Engineer: The target is a Sel1 repeat family protein from Sporofaciens musculi.

Target sequence: MVSTKGEEDYRNGHRCLMTSNSYNLRDAMIYFEKAADEGHIEAAFQLGYLYLAGEPQIARNCEKALSCFEKCAEAGMSKAKYEVAKFYLEGIGVESDEKKAFELLVEAFREGFYLASGELYKCYEKGKGTEVDIDKALEYNGYARQMGLQGAEVDFIHLAALKNPNINEEGKLIY

Starting minibinder: MSRIEVLKWMKDRVKKSSKSSDELLEVIDEAIKLAKDHPQNDEDAQKAYQKALRKFLKFQAKQ

Here is the predicted structure of the unmutated complex.
């Protein structure tokens, strides 16, 4: 539940970001921390970005960034589930856990965060957190291509070659 | 994570948001170019990175 105090602190953190002065990130972090402690989920999400990307003003802390995103994911924020999944896939600030990452990606996708398709088709292709399933990889690659995700068209050619041995990795028939 | 990896991470989120921003994508791409061409302590690369981050945080807050 978001309190009136939490919303005020979030707005103050946002005001720190609205100035052209690049040195306000630390102040924004302080306000977002206060807002997050009051239950403000968008503030917790912004705070995660600051821990991940706020250098040099904020020392990078991948463990704290993950903690912020996990709080948001537990609150049902689909884009945060996607972020947490990537941390677990890549072992950023945490020991890798491909099964947990896969489950979070599925949840995010089912909730309408279709960017997750970009990771899901790779999971099905390589067996990350799930059994290899090239048909499912092709299905999710289709969503990724519809969204214009970078690399999805090239990966489609590769996936198609896995299903059709008469097609090379350039998408051409081999005799 | 490297600065380039963080910038690519930002770019991906902007491209796939419901309200993509061509201006922000250009700012991020410039930051990536400078990060590739210059050492980590380069002033122009640092300014470009900080500009990209600030604009990205504003963009995310409006989503």
């Amino acid at each position: 539940m978001v309190s009136t105090k939490g919303e005020e602190d979030y707005r103050n953190g946002h005001r720190c970001l609205m100035t052209s002065n690049s040195y306000n990130l630390r102040d924004a972090m302080i306000y977002f921390e206060k807002a997050a402690d009051e239950g403000h989920i968008e503030a917790a999400f912004q705070l995660g970005y600051l821990y991940l990307a706020g250098e040099p003003q904020i020392a990078r802390n991948c463990e704290k960034a993950l903690s912020c995103f996990e709080k948001c994911a537990e609150a049902g924020m689909s884009k945060a589930k996607y972020e947490v999944a990537k941390f677990y896939l890549e072992g950023i600030g945490v020991e890798s856990d491909e099964k947990k990452a896969f489950e979070l990606l599925v949840e995010a996708f089912r909730e309408g965060f279709y960017l997750a398709s970009g990771e899901l088709y790779k999971c099905y292709e390589k067996g990350k957190g799930t059994e290899v399933d090239i048909d499912k990889a092709l299905e999710y690659n289709g969503y990724a291509r519809q969204m214009g995700l970078q690399g999805a068209e090239v990966d489609f050619i590769h996936l198609a070659a896995l299903k059709n041995p008469n097609i090379n990795e350039e998408g051409k028939l081999i005799y | 994570m490297s600065r380039i990896e963080v910038l690519k991470w930002m770019k991906d989120r902007v491209k796939k948001s419901s309200k993509s921003s061509d201006e922000l994508l250009e700012v991020i791409d410039e930051a990536i170019k400078l990060a590739k061409d210059h050492p980590q302590n380069d002033e122009d690369a640092q300014k470009a990175y900080q500009k990209a981050l600030r604009k990205f945080l504003k963009f995310q807050a409006k989503q």

Analyst: All structures and outcomes here are computed predictions, plausible but unverified by measurement.

Engineer: What's the predicted binding outcome of the binder mutation A61V?

Analyst: No meaningful shift. Ala61, in the binder's third helix, rests against target His14, and valine does the same. The extra bulk finds no new partner, so the baseline, our best design so far, stays.

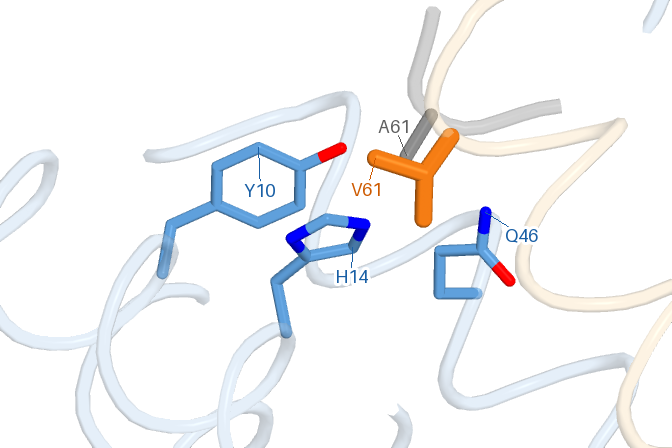
A61V near target Tyr10, His14 and Gln46, with the old side chain gray, the new one orange and target residues blue. Each close-up shows one of several predicted models, with close polar atoms joined by dashes; the description keeps to bonds found in a majority of the models.

Engineer: Describe the predicted binding consequence of Y49P.

Analyst: None. Binder Tyr49, in helix 3, hydrogen-bonds to the backbone of target Ala53, whereas proline leans on target Glu55. Binder Arg3 gains a salt bridge to Glu55, which may help offset the lost bond. We keep tyrosine.

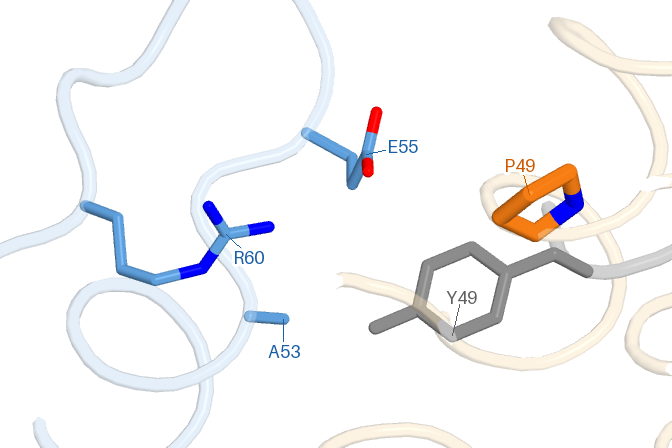
Y49P with target Ala53, Glu55 and Arg60.

Engineer: True or false: V6W would cost the binder some of its predicted binding.

Analyst: True, a great deal. Binder Val6, in helix 1, sits against target Ala53. With tryptophan, the binder has no reliable placement, probably because the large ring cannot fit there. Valine stays.

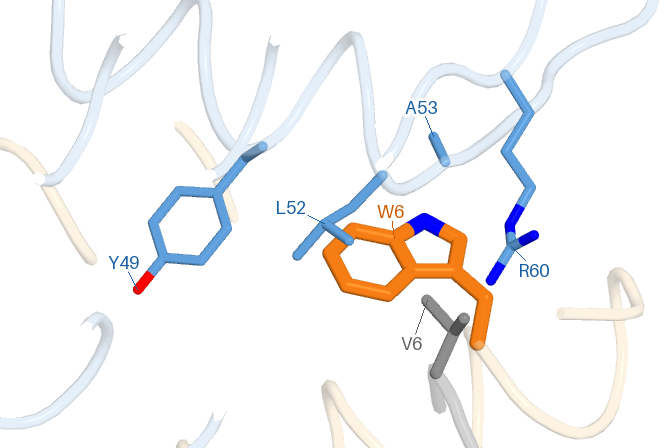
V6W with target Tyr49, Leu52, Ala53 and Arg60.

Engineer: Is the S17P variant predicted to be the better binder?

Analyst: Yes, by a wide margin, and it becomes the baseline. Neither residue at this loop position holds a lasting target contact. Proline restricts the backbone, so it may steady the loop and position the helices. Binder Trp9 now reaches target Ile92, and binder Arg13 and Leu57 add contacts with target Tyr49 and Gln46, respectively.

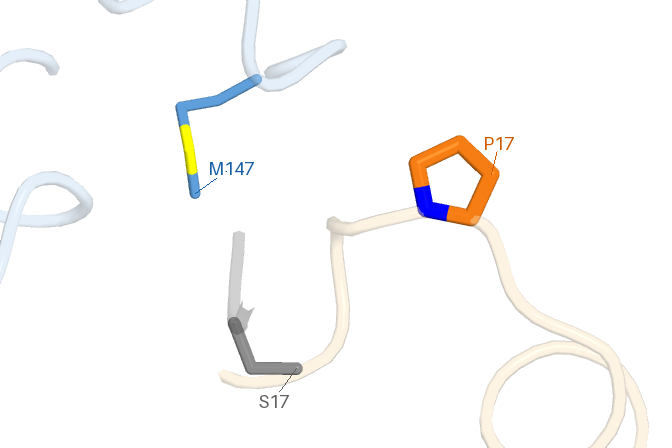
S17P near target Met147, with the old binder overlaid on the new pose.

Engineer: Is modelled binding worse or better with M10L and N41T together?

Analyst: Better, and both are carried forward. In binder helix 1, Leu10 lies against target Tyr49, where methionine had no consistent contact, though binder Trp9 and Arg13 lose touch with that ring. Loop position 41 stays clear of the target either way. Leucine's hydrophobic contact is a plausible cause, but this trial cannot separate the mutations.

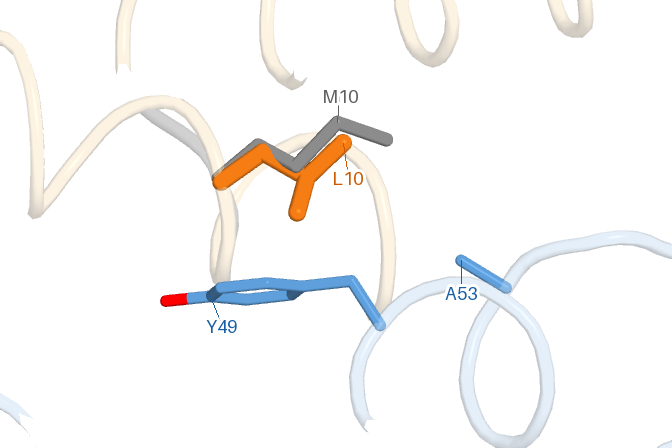
M10L with target Tyr49 and Ala53.

Engineer: What are R3D and Q50R together likely to do to binding?

Analyst: Likely diminish it, so neither is kept. In helix 1, binder Arg3 has no stable partner in this baseline, while aspartate pairs with target Arg60. In helix 3, binder Gln50 touches target Leu25 and hydrogen-bonds to Gln57 and the Glu55 backbone; arginine merely lies against Glu55. Either mutation could be responsible.

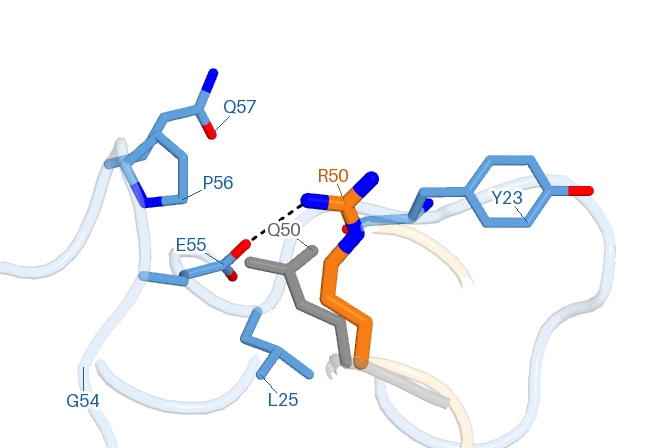
Q50R with target Leu25, Glu55, Pro56 and Gln57.

Engineer: What's the predicted binding outcome of Q60N?

Analyst: An improvement, giving a new baseline. Binder Gln60, near the end of helix 3, only grazes the target. Asparagine, one carbon shorter, settles against target Phe45 and hydrogen-bonds to Gln46, so its amide seems better placed. Binder Lys58 also gains contact with target Leu17 and Met18.

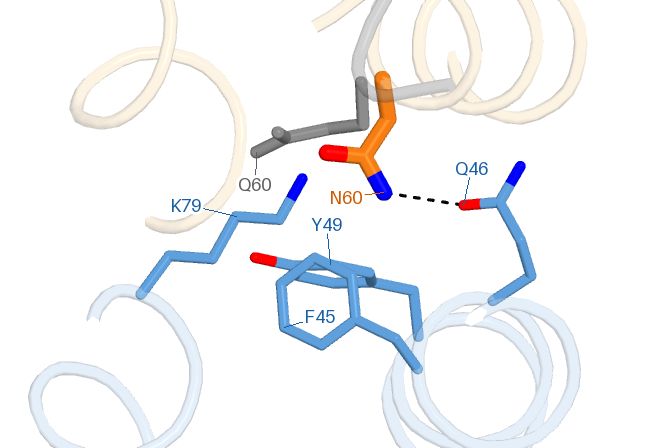
Q60N with target Phe45, Gln46, Tyr49 and Lys79.

Engineer: What's the predicted consequence of R3D alone?

Analyst: Decline. It is a steep one, and arginine stays. Binder Arg3 now forms a salt bridge with target Glu55. Aspartate pairs with target Arg60 instead, while helix 3 loses contacts with target Leu17, Leu25 and Gln46. The new pairing may pull the binder out of position, which could also have contributed to the earlier double mutant's decline.

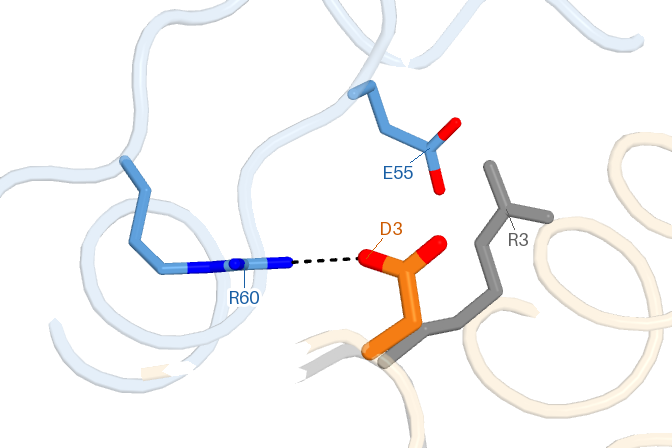
R3D with target Glu55 and Arg60.

Engineer: True or false: S20P would cost some predicted binding.

Analyst: True, and the loss is large, so it is dropped. Neither residue engages the target, and the contacts don't explain the result. Binder position 20 lies in helix 2, where proline's rigid ring might distort the backbone.

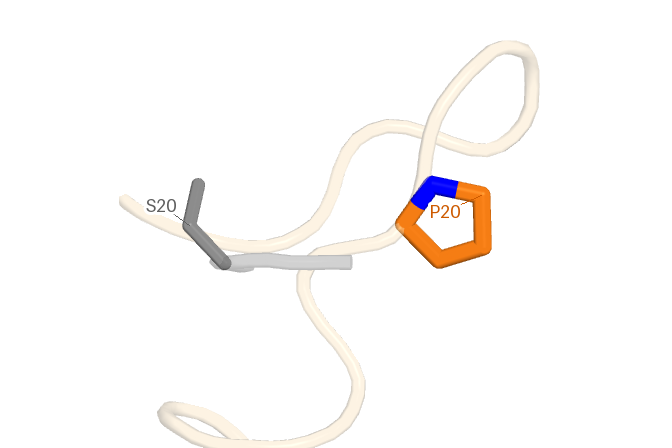
S20P, with the old binder overlaid on the new pose and no target residue close enough to draw.

Engineer: Is the R54S variant predicted to bind better?

Analyst: No, worse, and the baseline stands. Binder Arg54, in helix 3, lies along target Leu17. Serine hydrogen-bonds to that residue's backbone instead, and binder Leu53 loses target Leu25. The bond seems a poor substitute for arginine's long side chain.

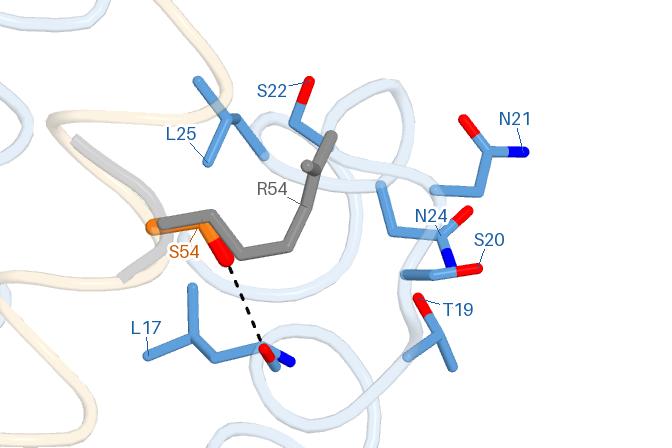
R54S with target Leu17, Thr19, Ser20 and Leu25.

Engineer: Is modelled binding worse or better with S2T?

Analyst: Neither; it is about unchanged. Both residues at the binder's N-terminal loop lack a steady partner on the target, so the added methyl has little to do. Serine stays.

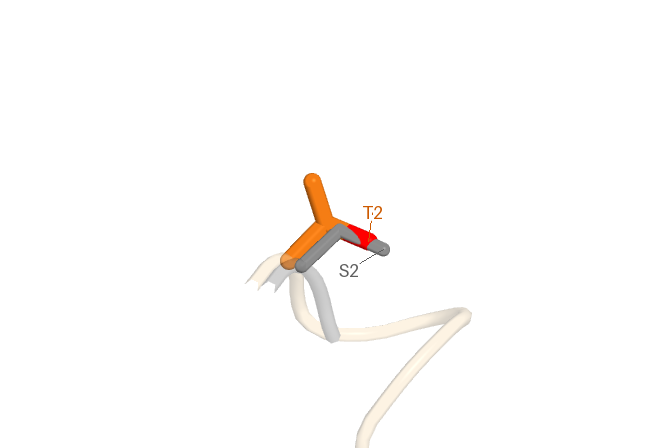
S2T, with no target residue close enough to draw.

Engineer: What's Q50R alone likely to do to binding?

Analyst: Likely nothing, so it isn't adopted. Binder Gln50 touches target Leu25 and Pro56 and hydrogen-bonds to Gln57. Arginine keeps Leu25, reaches Ser22 and forms a salt bridge with Glu55, but binder Arg3 loses its own bridge there. One arginine apparently just replaces the other.

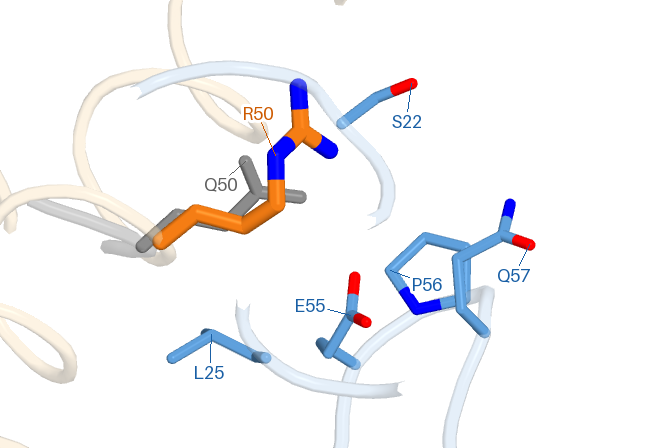
Q50R with target Ser22, Leu25, Glu55, Pro56 and Gln57.

Engineer: What's the predicted binding outcome of L57S?

Analyst: A large reduction, so leucine stays. Binder Leu57, in helix 3, nestles among target Leu17, Gln46, Tyr49 and Leu50, its backbone hydrogen-bonded to Gln46. Serine only brushes Leu17, and binder Asn60 loses target Phe45. A small polar residue probably leaves this largely hydrophobic pocket unfilled.

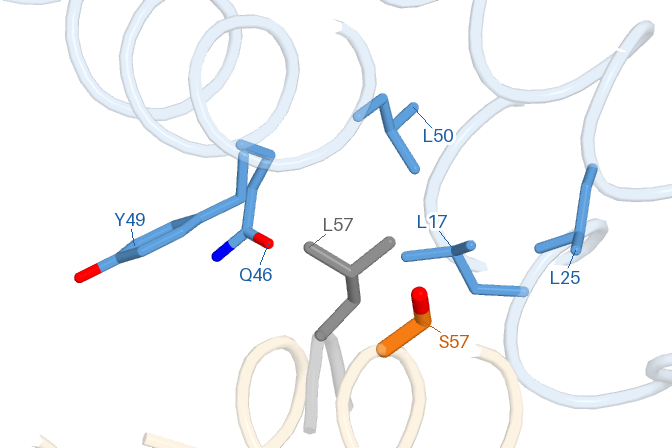
L57S with target Leu17, Gln46, Tyr49 and Leu50.

Engineer: Give me a verdict on the predicted effect of R54F.

Analyst: Decline. Phenylalanine keeps arginine's contact with target Leu17 and adds Ser20, Tyr23 and Leu25. However, binder Gln50 loses target Leu25, and the bridge from binder Arg3 to target Glu55 breaks. Together with the serine result, this suggests that a long, flexible side chain fits best without disturbing its neighbours. We keep Arg54.

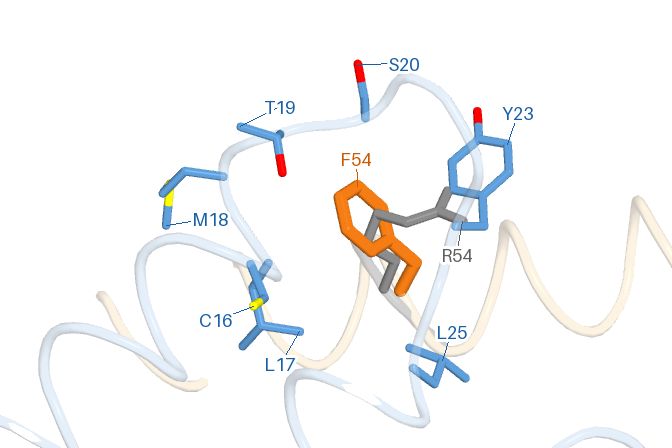
R54F with target Leu17, Ser20, Tyr23 and Leu25.

Engineer: True or false: L53Y would cost some predicted binding.

Analyst: True, a lot, and it is dropped. Binder Leu53, in helix 3, spans target Leu25 and Ala53. Tyrosine gives up Leu25 and hydrogen-bonds to the backbones of target Tyr49 and Ala53. Binder Val6 and Tyr49 both lose their snug contact with Ala53, suggesting that the ring crowds them.

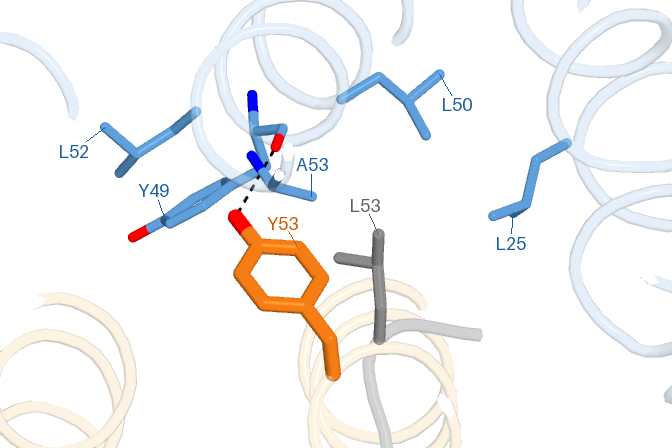
L53Y with target Leu25, Tyr49 and Ala53.

Engineer: Is R13K predicted to give the better binder?

Analyst: No, a far worse one, so arginine stays. In binder helix 1, both residues lie against target Tyr82, form a salt bridge with Glu83 and sit near the like-charged Lys86. Those contacts don't explain the gap. Helix 3 loses contacts with target Leu17 and Leu25, so arginine's longer reach and flat tip may help orient the whole binder.

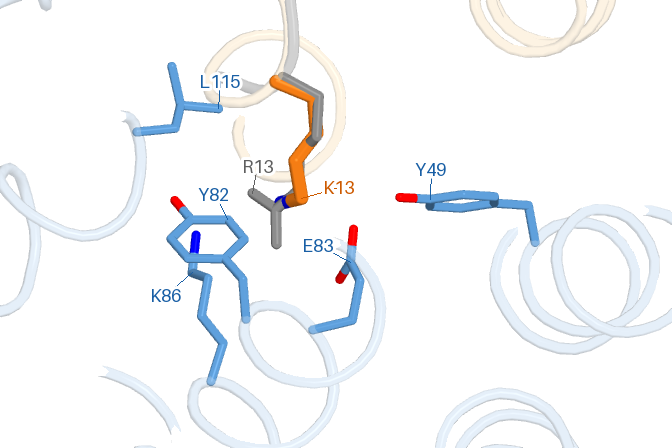
R13K with target Tyr82, Glu83 and Lys86.

Engineer: Is modelled binding worse or better with S2T and Q40P together?

Analyst: Neither; it is comparable, and the baseline stays. Both binder positions are in loops, with no lasting target contact before or after.

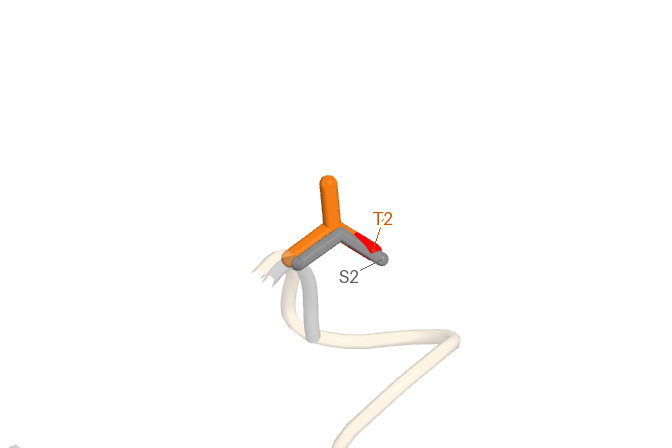
S2T, with no target residue near enough to show.

Engineer: Which design is best overall?

Analyst: The one carrying M10L, S17P, N41T and Q60N. It has a confidently modelled interface and is predicted to bind far better than the start.

Final sequence: MSRIEVLKWLKDRVKKPSKSSDELLEVIDEAIKLAKDHPQTDEDAQKAYQKALRKFLKFNAKQ

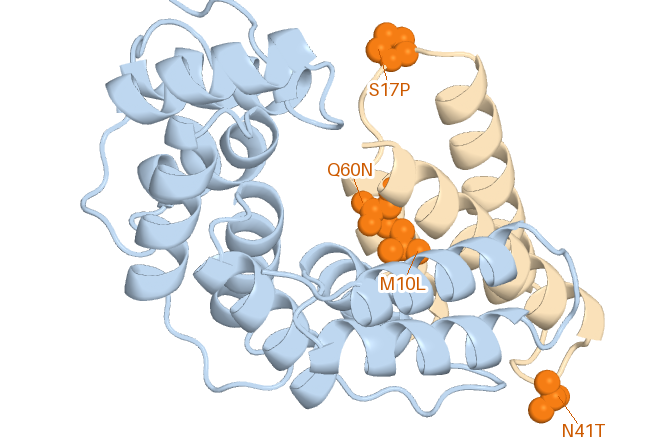
The final complex, with the target pale blue, the binder pale orange and side chains that differ from the start as orange spheres.

Engineer: What does this target want from a binder?

Analyst: The predictions favor two helices with closely fitted side chains. On binder helix 3, they favor leucine at 57 for the pocket around target Leu17, Tyr49 and Leu50, and leucine at 53 between target Leu25 and Ala53. Position 54 prefers arginine along target Leu17, and 60 a short amide for target Gln46.

On binder helix 1, they favor a compact residue at 6, and arginines at 3 and 13 facing target Glu55 and Glu83. Binder Leu10 covers target Tyr49, and binder Trp9 contacts target Leu52, Phe87 and Ile92, though neither is tested alone. Proline helps in the loop at 17, while binder positions 2, 40, 49, 50 and 61 tolerate the substitutions tried.

The predictions argue against aromatic rings at binder positions 6, 53 and 54, serine at 54 or 57, aspartate at 3, lysine at 13 and proline at 20. A new hydrogen bond or salt bridge is not expected to help when it costs the surrounding fit.